The target is an SbtR-like C-terminal domain-containing transcriptional regulator from Gordonia jinghuaiqii, possibly just one domain of the full protein. Its site is a mostly helical surface where aromatic and aliphatic side chains lie among basic ones.

Target sequence: MRGLAEELRDSHLPAEALAQWVHRYTEFVGTKRGLASALHSGDPAFDALADHFVERLEPAVASLLEAGAEDLRPAVSASTLLHAIALLCQRVPGKELDYNQQMAGVFVDGLYRRRGDAGTRG

Starting design, a helical minibinder of 67 residues: SVEEKIRELIQLVRQYKEMVGPPESPEELEEEIDAVERAVRSIFGRELSPEELEELIREAVDILRAP

A model of the two together, with the target as the first chain:
């Protein structure tokens, strides 16, 4: 994930890079018995370990956010983003990971100013 | 069960290793080892013998140390 952030930042527009990075993050976090499950396990020691593991990605996310800073709405920290996506990746009965990924995609899209503010809707 | 919790812990450590890749510094590796050791002792300290705890910690730490 950390090396992927550098690759995406170097090869994509900032909003696209973050969206692709978050999509890949959901595959780790949203799997059955994955990080989202551990973060909400009800056991404080499991929760604390999972939180520590998610926080290791903060520098990579901060780099992706910084690359698109001119186009961002008011600030969302790397920590807020990572925990928000982990919250959206909690298992929903009767839904698969693609449901969580759709919600994460809408969230990430919402972080950026609309391109239509000057006339065109993207 | 205790056995199910052990499998969940080891799976979590493996997923973490896959997600973040190799440590970026010796300090990072030591922080991860400390975090995992604290978690194992907290989760299993009353359910495992001292020898079983050390074995579980060693297994988890070996995952983090792997290239």
């Amino acid at each position: 994930m950390r090396g992927l952030a550098e690759e995406l930042r170097d090869s994509h527009l900032p909003a696209e890079a973050l969206a692709q990075w978050v999509h890949r993050y959901t595959e780790f976090v949203g799997t059955k018995r994955g990080l989202a499950s551990a973060l909400h396990s009800g056991d404080p020691a499991f929760d604390a370990l999972a939180d520590h593991f998610v926080e290791r990605l903060e520098p990579a996310v901060a780099s992706l956010l910084e690359a698109g800073a001119e186009d961002l709405r008011p600030a969302v920290s790397a920590s807020t983003l990572l925990h928000a996506i982990a919250l959206l990746c909690q298992r929903v009965p009767g839904k698969e990971l693609d449901y969580n990924q759709q919600m994460a995609g809408v969230f990430v899209d919402g972080l950026y100013r609309r391109r239509g503010d000057a006339g065109t809707r993207g | 069960s205790v056995e199910e919790k052990i499998r969940e812990l080891i799976q979590l450590v493996r997923q973490y290793k896959e997600m973040v890749g190799p440590p970026e510094s010796p300090e990072e590796l030591e922080e991860e080892i400390d975090a995992v050791e604290r978690a194992v002792r907290s989760i299993f300290g009353r359910e495992l013998s001292p020898e079983e705890l050390e074995e579980l910690i060693r297994e988890a730490v070996d995952i983090l140390r792997a290239p």

All structures and binding outcomes here were computed, and none was measured. At each step a script mutated the current lead, at first the starting design, and the variant was compared with it.

## Step 1: L12E and E28W

Binder L12 lay against target L35, A38, L49 and F53, while binder E28 formed a salt bridge with target R2 and touched R56. The variant ranked lower. The pose shifted, leaving E12 against target F28 and L35, and W28 touching only target R56. Placing a charge among hydrophobic residues probably hurt, though the lost salt bridge may also have mattered.

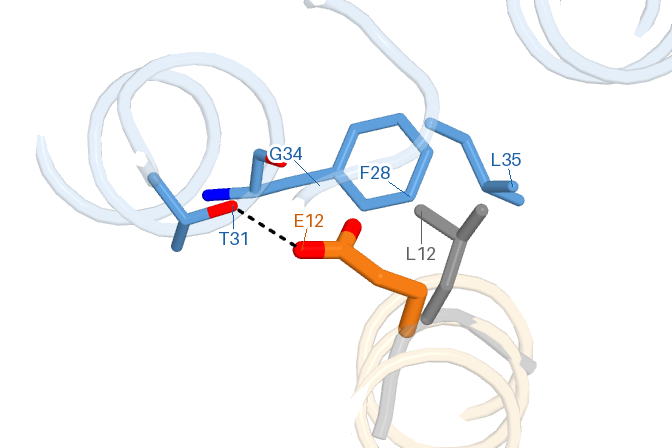
L12E by target F28, T31 and L35, with the old binder laid onto the new pose; close-ups show old side chains in gray, new ones in orange and target residues in blue. The close-ups each come from a single predicted structure, whose polar contacts are dashed; the discussion ignores those that don't recur across predictions.

## Step 2: E24D and E32F

Binder E24 paired with target R2. Binder E32 hydrogen-bonded to target H52 and formed a salt bridge with R56. Computed binding went down. D24 kept its salt bridge, but F32 merely rested on target R56, so the loss of polar bonds at position 32 was a plausible cause.

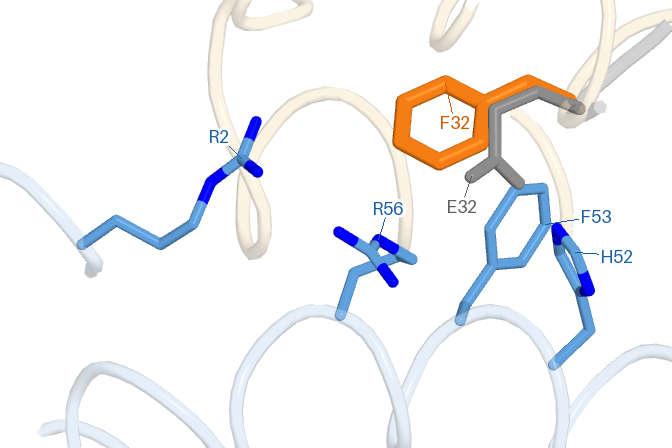
E32F with target H52, F53 and R56.

## Step 3: Q15T and E28Y

Binder Q15 only grazed the target around F28 and L35, and binder E28 was paired with target R2. These mutations came out behind in the prediction. T15 touched target F28, and Y28 met target R56 through packing and a backbone hydrogen bond. As in step 1, an aromatic at 28 gave up the salt bridge, a possible shared cost.

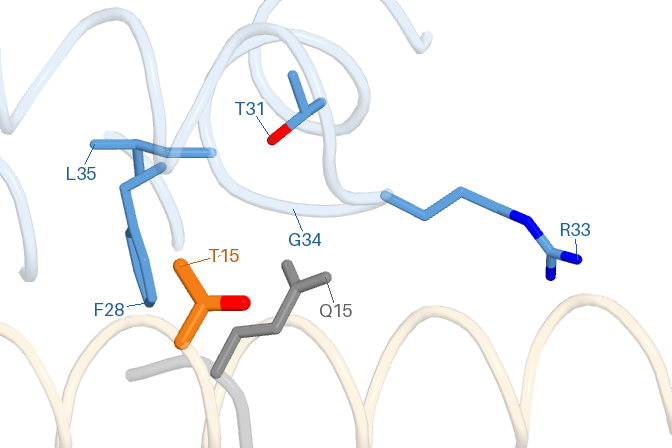
Q15T near target F28, T31 and L35.

## Step 4: E32S

This mutation shortened binder E32, the partner of target H52 and R56, and removed its charge. The ranking stayed about level, and the current lead was retained. S32 hydrogen-bonded to target R56, as did binder Y16, suggesting that neutral polar contacts could stand in for this salt bridge.

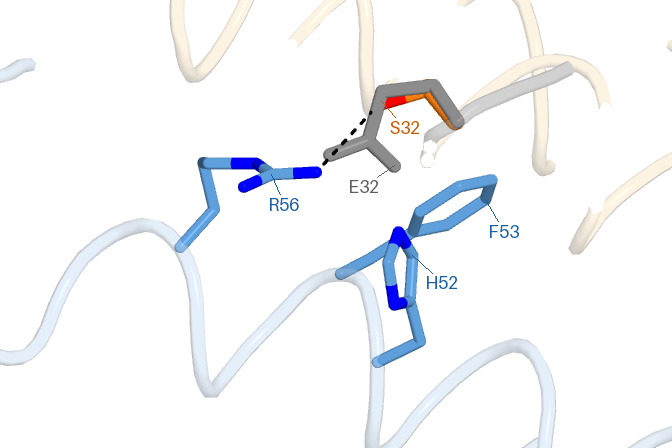
E32S beside target H52, F53 and R56.

## Step 5: M19L and E32D

Binder M19 sat among target M1, Y25, F28, L35 and L57, and binder E32 held target H52 and R56. The pair was predicted to strengthen binding and became the current lead. L19 packed against target Y25, F28 and L57. D32 kept both polar bonds and touched target F53, while binder Q11 gained a hydrogen bond to the backbone of target R33. Shorter side chains of the same chemistry may have fitted more snugly, but neither mutation was tried alone.

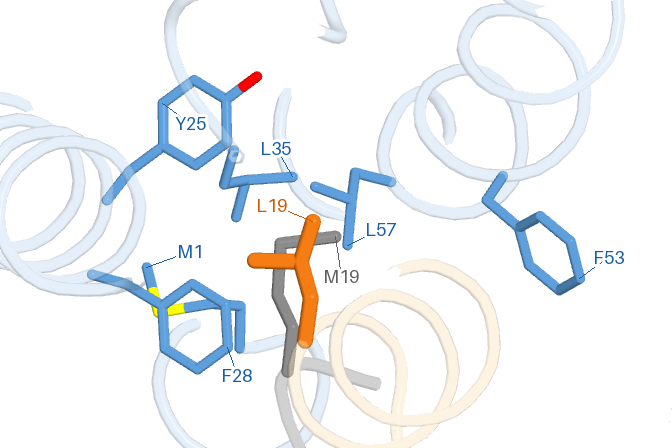
M19L among target M1, Y25, F28 and L57.

## Step 6: A39Y

Binder A39 touched target L49. With tyrosine there, the design ranked lower. Y39 added contact with target A48, but binder Q11 and Q15 lost their hydrogen bonds to the backbone of target R33. The large ring may have nudged the binder out of place.

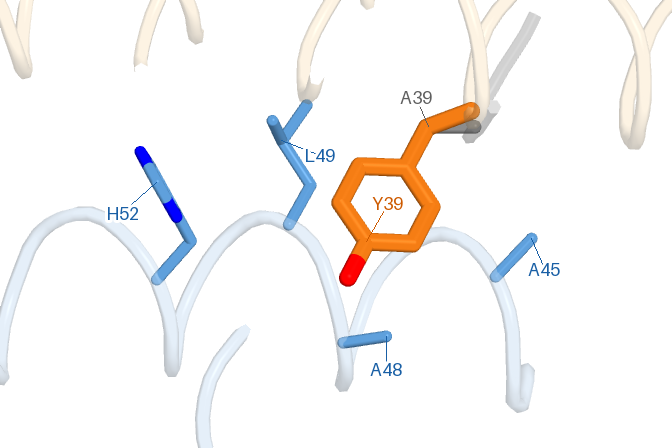
A39Y near target A45, A48 and L49.

## Step 7: L19F

Binder L19 nestled against target Y25, F28 and L57. Computed binding fell sharply. F19 kept those neighbours and added target M1, while the hydrogen bonds to target R33 disappeared. The contacts hardly explained so large a drop; perhaps the rigid ring fitted less well than leucine or methionine.

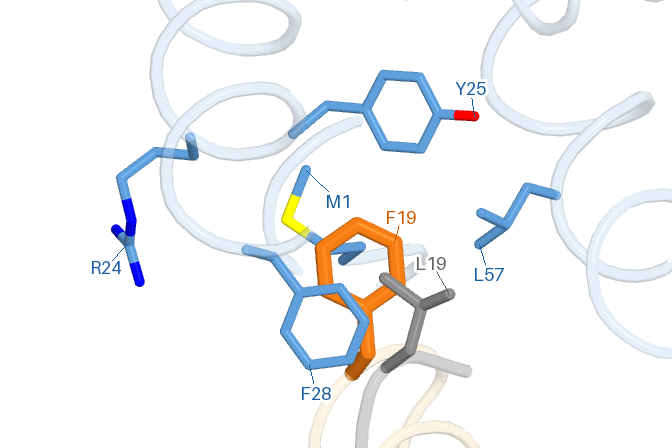
L19F among target M1, Y25, F28 and L57.

## Step 8: Q15W and E18F

Binder Q15 touched target K32 and L35 and hydrogen-bonded to the R33 backbone. Binder E18 touched target F28 and paired with K32. The variant came out far behind in the prediction. Both new rings reached target F28, and W15 also lay along target K32, R33 and L35. The extra packing apparently could not replace a hydrogen bond and a salt bridge.

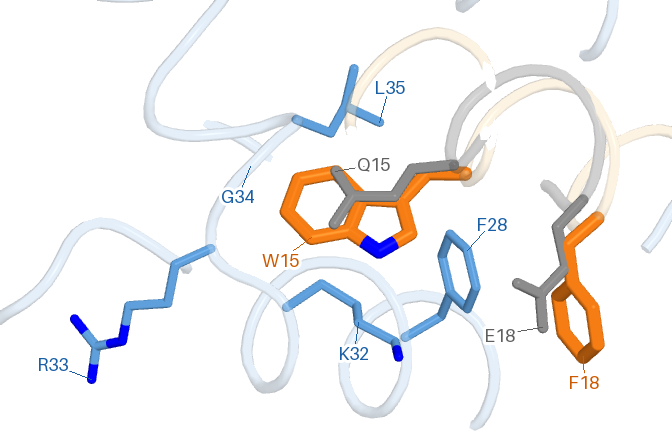
Q15W and E18F by target F28, K32, R33 and L35.

## Step 9: Y16I and P23L

Binder Y16 spanned target L35, L39, L49, A50 and F53, whereas binder P23, in a loop, just brushed target R2. The mutations were predicted to weaken binding greatly. I16 no longer reached target L39 or L49, and L23 stayed peripheral. Isoleucine probably covered too little of the hydrophobic surface, although losing proline may also have loosened the loop.

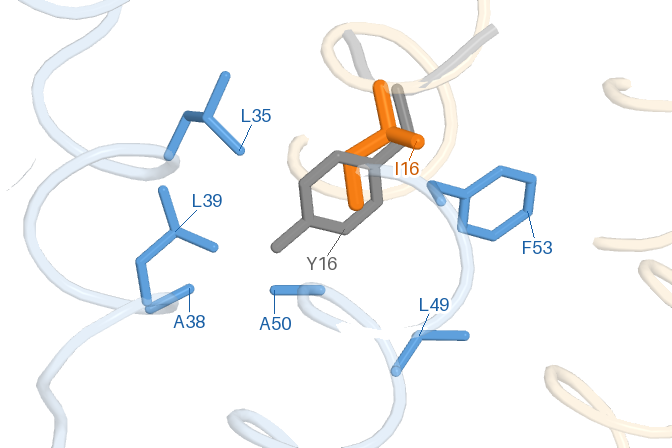
Y16I facing target L35, L39, L49, A50 and F53.

## Step 10: E31Y

Binder E31 formed a salt bridge with target R56. The mutant ranked much lower. Y31 lay against target H52 and R56, and the hydrogen bonds to target R33 were lost. This single mutation suggested that the arginine was better served by a carboxylate than by a ring.

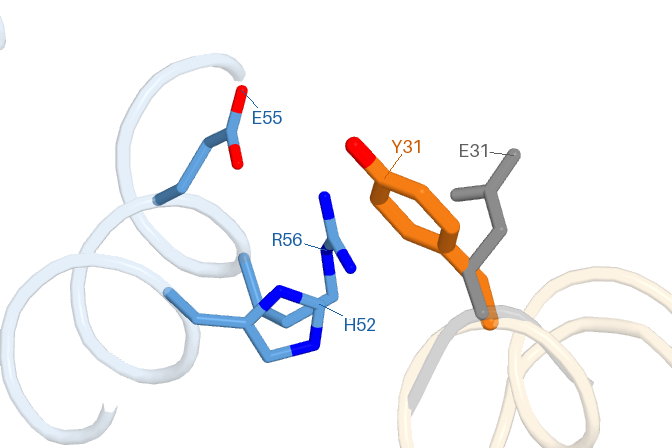
E31Y beside target H52, E55 and R56.

## Step 11: L19V and E31L

Binder L19 contacted target Y25, F28 and L57, and binder E31 paired with target R56. Computed binding dropped steeply. V19 fell short of target Y25, and L31 scarcely met the target. The missing salt bridge echoed step 10, though valine may also have underfilled its pocket.

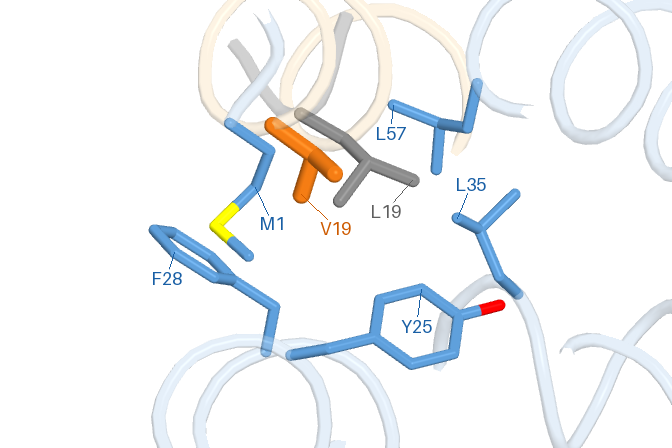
L19V near target Y25, F28 and L57.

## Step 12: Q11E and Y16R

Binder Q11 hydrogen-bonded to the backbone of target R33, and binder Y16 covered the hydrophobic patch around target L49 and F53. This variant came out behind in the prediction. E11 made no lasting contact. R16 still touched target F53 but came close to target R2 and R56, so charge repulsion probably compounded the lost packing.

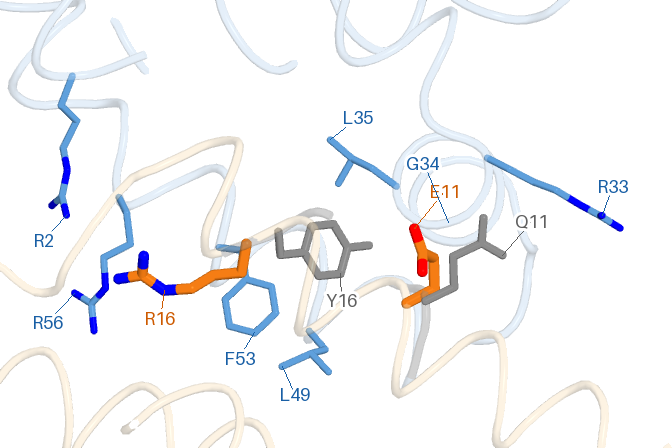
Y16R and Q11E with target R2, R33, F53 and R56.

## Step 13: V61A

Binder V61, in the third helix, had no lasting contact with the target. The mutant ranked higher and became the current lead. A61 made none either, and binder Q15 lost its contact with target L35. The interface did not explain the gain, which may have come from packing within the binder.

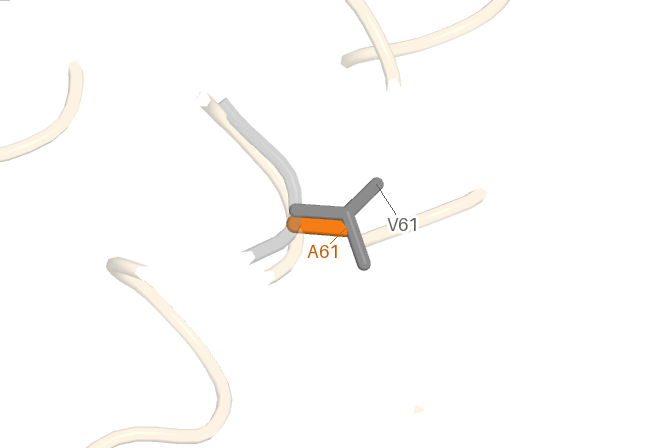
V61A, with no target residue near enough to draw.

## Step 14: V20E

Binder V20 touched target R2, F53 and R56, and its backbone hydrogen-bonded to R2. Glutamate was predicted to weaken binding severely. The pose shifted, and E20 formed a salt bridge with target R2 and touched L57, but left F53 and R56. The new charge pair seemed a poor trade for valine's nonpolar packing.

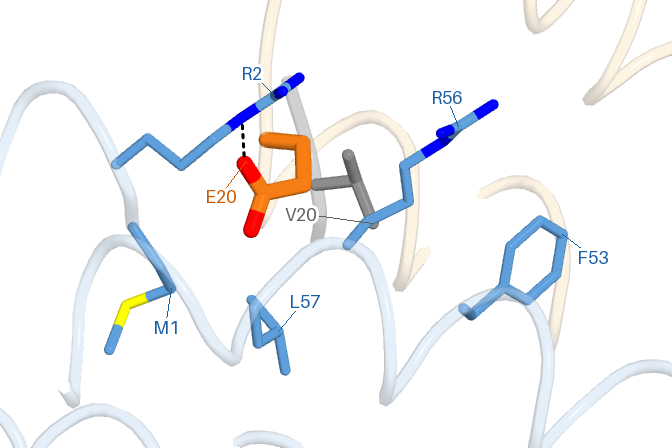
V20E among target R2, F53, R56 and L57.

## Step 15: L12F and A35P

Binder L12 touched target L35, A38 and F46, and binder A35 touched target H52. Computed binding went up, and the variant became the current lead. In a shifted pose, F12 lay among target F28, T31, K32, F46, L49, A50 and F53, while P35 met target L49 and H52. Binder K5, E8 and L9 now covered target L35, and the hydrogen bonds to target R33 were gone. The ring probably filled the aromatic cluster better, but proline may have helped by reshaping the second helix.

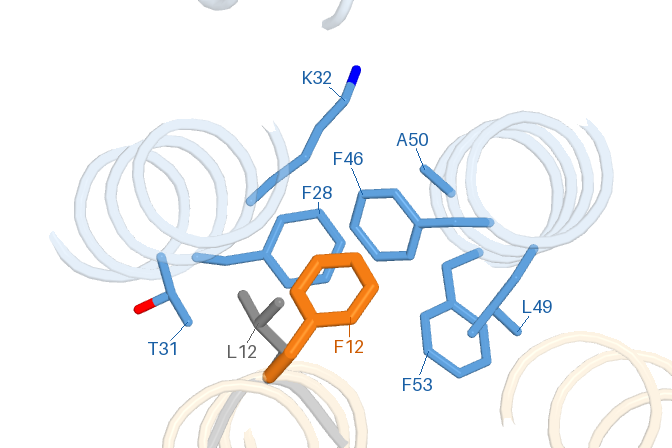
L12F among target F28, F46, L49 and F53, with the old binder laid onto the new pose.

## Step 16: E18W and V20E

In the new pose, binder E18 paired with target R24, and binder V20 rested on target R56 and L57. The design ranked far lower. W18 touched target R24 without a salt bridge, and E20 was almost out of contact. Both losses likely counted, and V20E had already fared badly alone in the earlier pose.

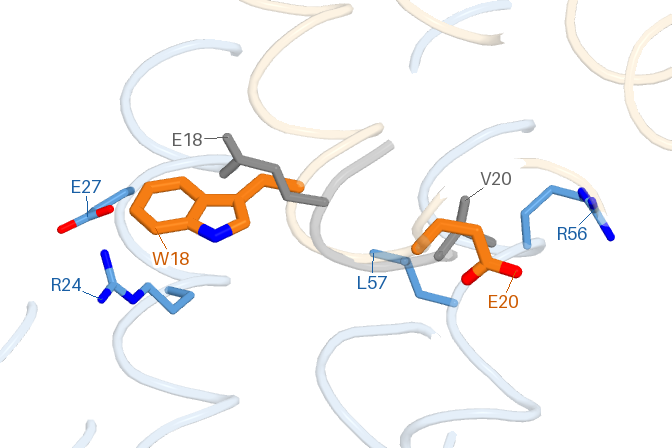
E18W and V20E with target R24, R56 and L57.

## Step 17: K5R and R46S

Binder K5 lay against target L35 and A38, while binder R46 had no persistent target contact. Computed binding was essentially unchanged, so neither mutation was kept. R5 touched the same residues and S46 stayed clear, consistent with a conservative swap and a change outside the interface.

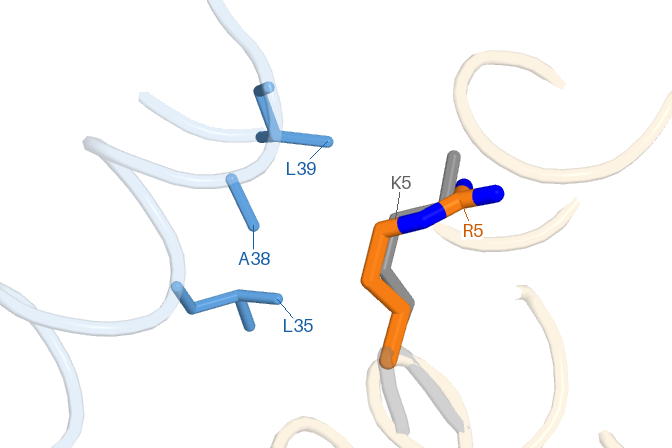
K5R beside target L35, A38 and L39.

## Step 18: V36I

Binder V36 packed against target L49 and F53. The mutant came out roughly even in the prediction and was not carried forward. I36 kept both contacts, while binder F12 lost touch with target L49. The extra carbon seemed to be tolerated without adding anything.

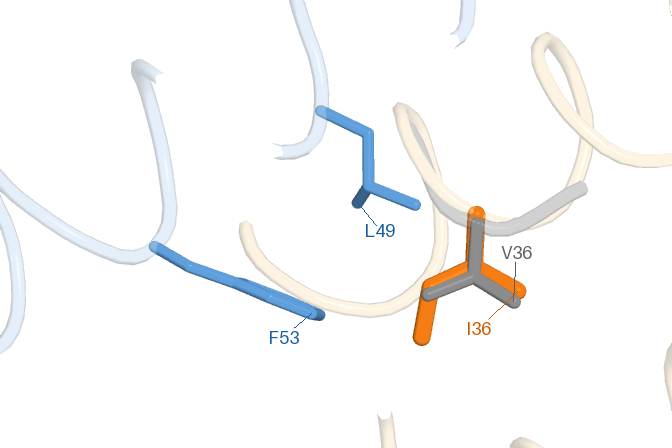
V36I against target L49 and F53.

## Step 19: F12D and Q15H

Binder F12 filled the cluster around target F28, F46 and F53. Binder Q15 touched target F28 and hydrogen-bonded to T31. Computed binding went down heavily. D12 contacted only target K32, forming a salt bridge, and H15 kept target F28 but lost the hydrogen bond. Emptying the hydrophobic centre was the likeliest cause, in line with step 1.

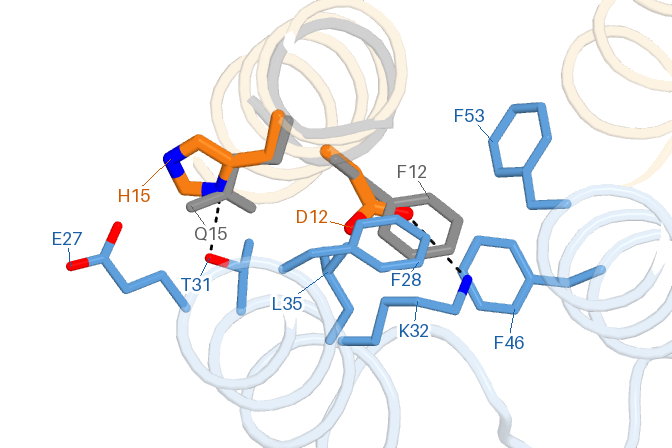
F12D and Q15H with target F28, T31, K32, F46 and F53.

## The final design and what the target wants

The best design came from step 15 and carried L12F, M19L, E32D, A35P and V61A. It ranked far higher than the start, and its interface was predicted with confidence.

Final sequence: SVEEKIRELIQFVRQYKELVGPPESPEELEEDIDPVERAVRSIFGRELSPEELEELIREAADILRAP

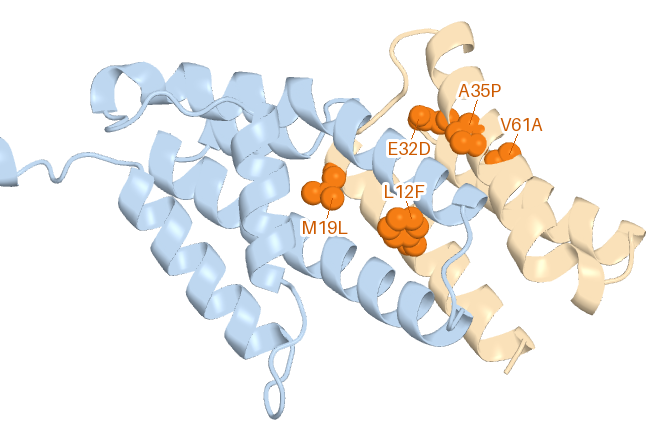
The final complex, with the target in pale blue, the binder in pale orange and the side chains that differ from the start as orange spheres.

The predictions favored a hydrophobic stripe along the binder's first helix. F12 and Y16 supplied large rings for the surface around target F28 and F53. Leucine at binder 19 fitted against target W21, Y25, F28 and L57, and valine at 20 lay against target R56 and L57. On the second helix, small or medium nonpolar residues at 35, 36 and 39 covered target L49.

Around that core, the predictions favored polar partners: binder E31 and D32 for target R56 and H52, binder E18 for target R24, and binder Q15 for target T31. Position 32 also tolerated serine. Several of these preferences rested on paired mutations and were therefore less certain.

The changes to avoid, by these predictions, were charges at binder 12, 16 or 20, rings at 19 or 39, and hydrophobic replacements for the acids around the rim. Even a new salt bridge did not make up for lost nonpolar packing.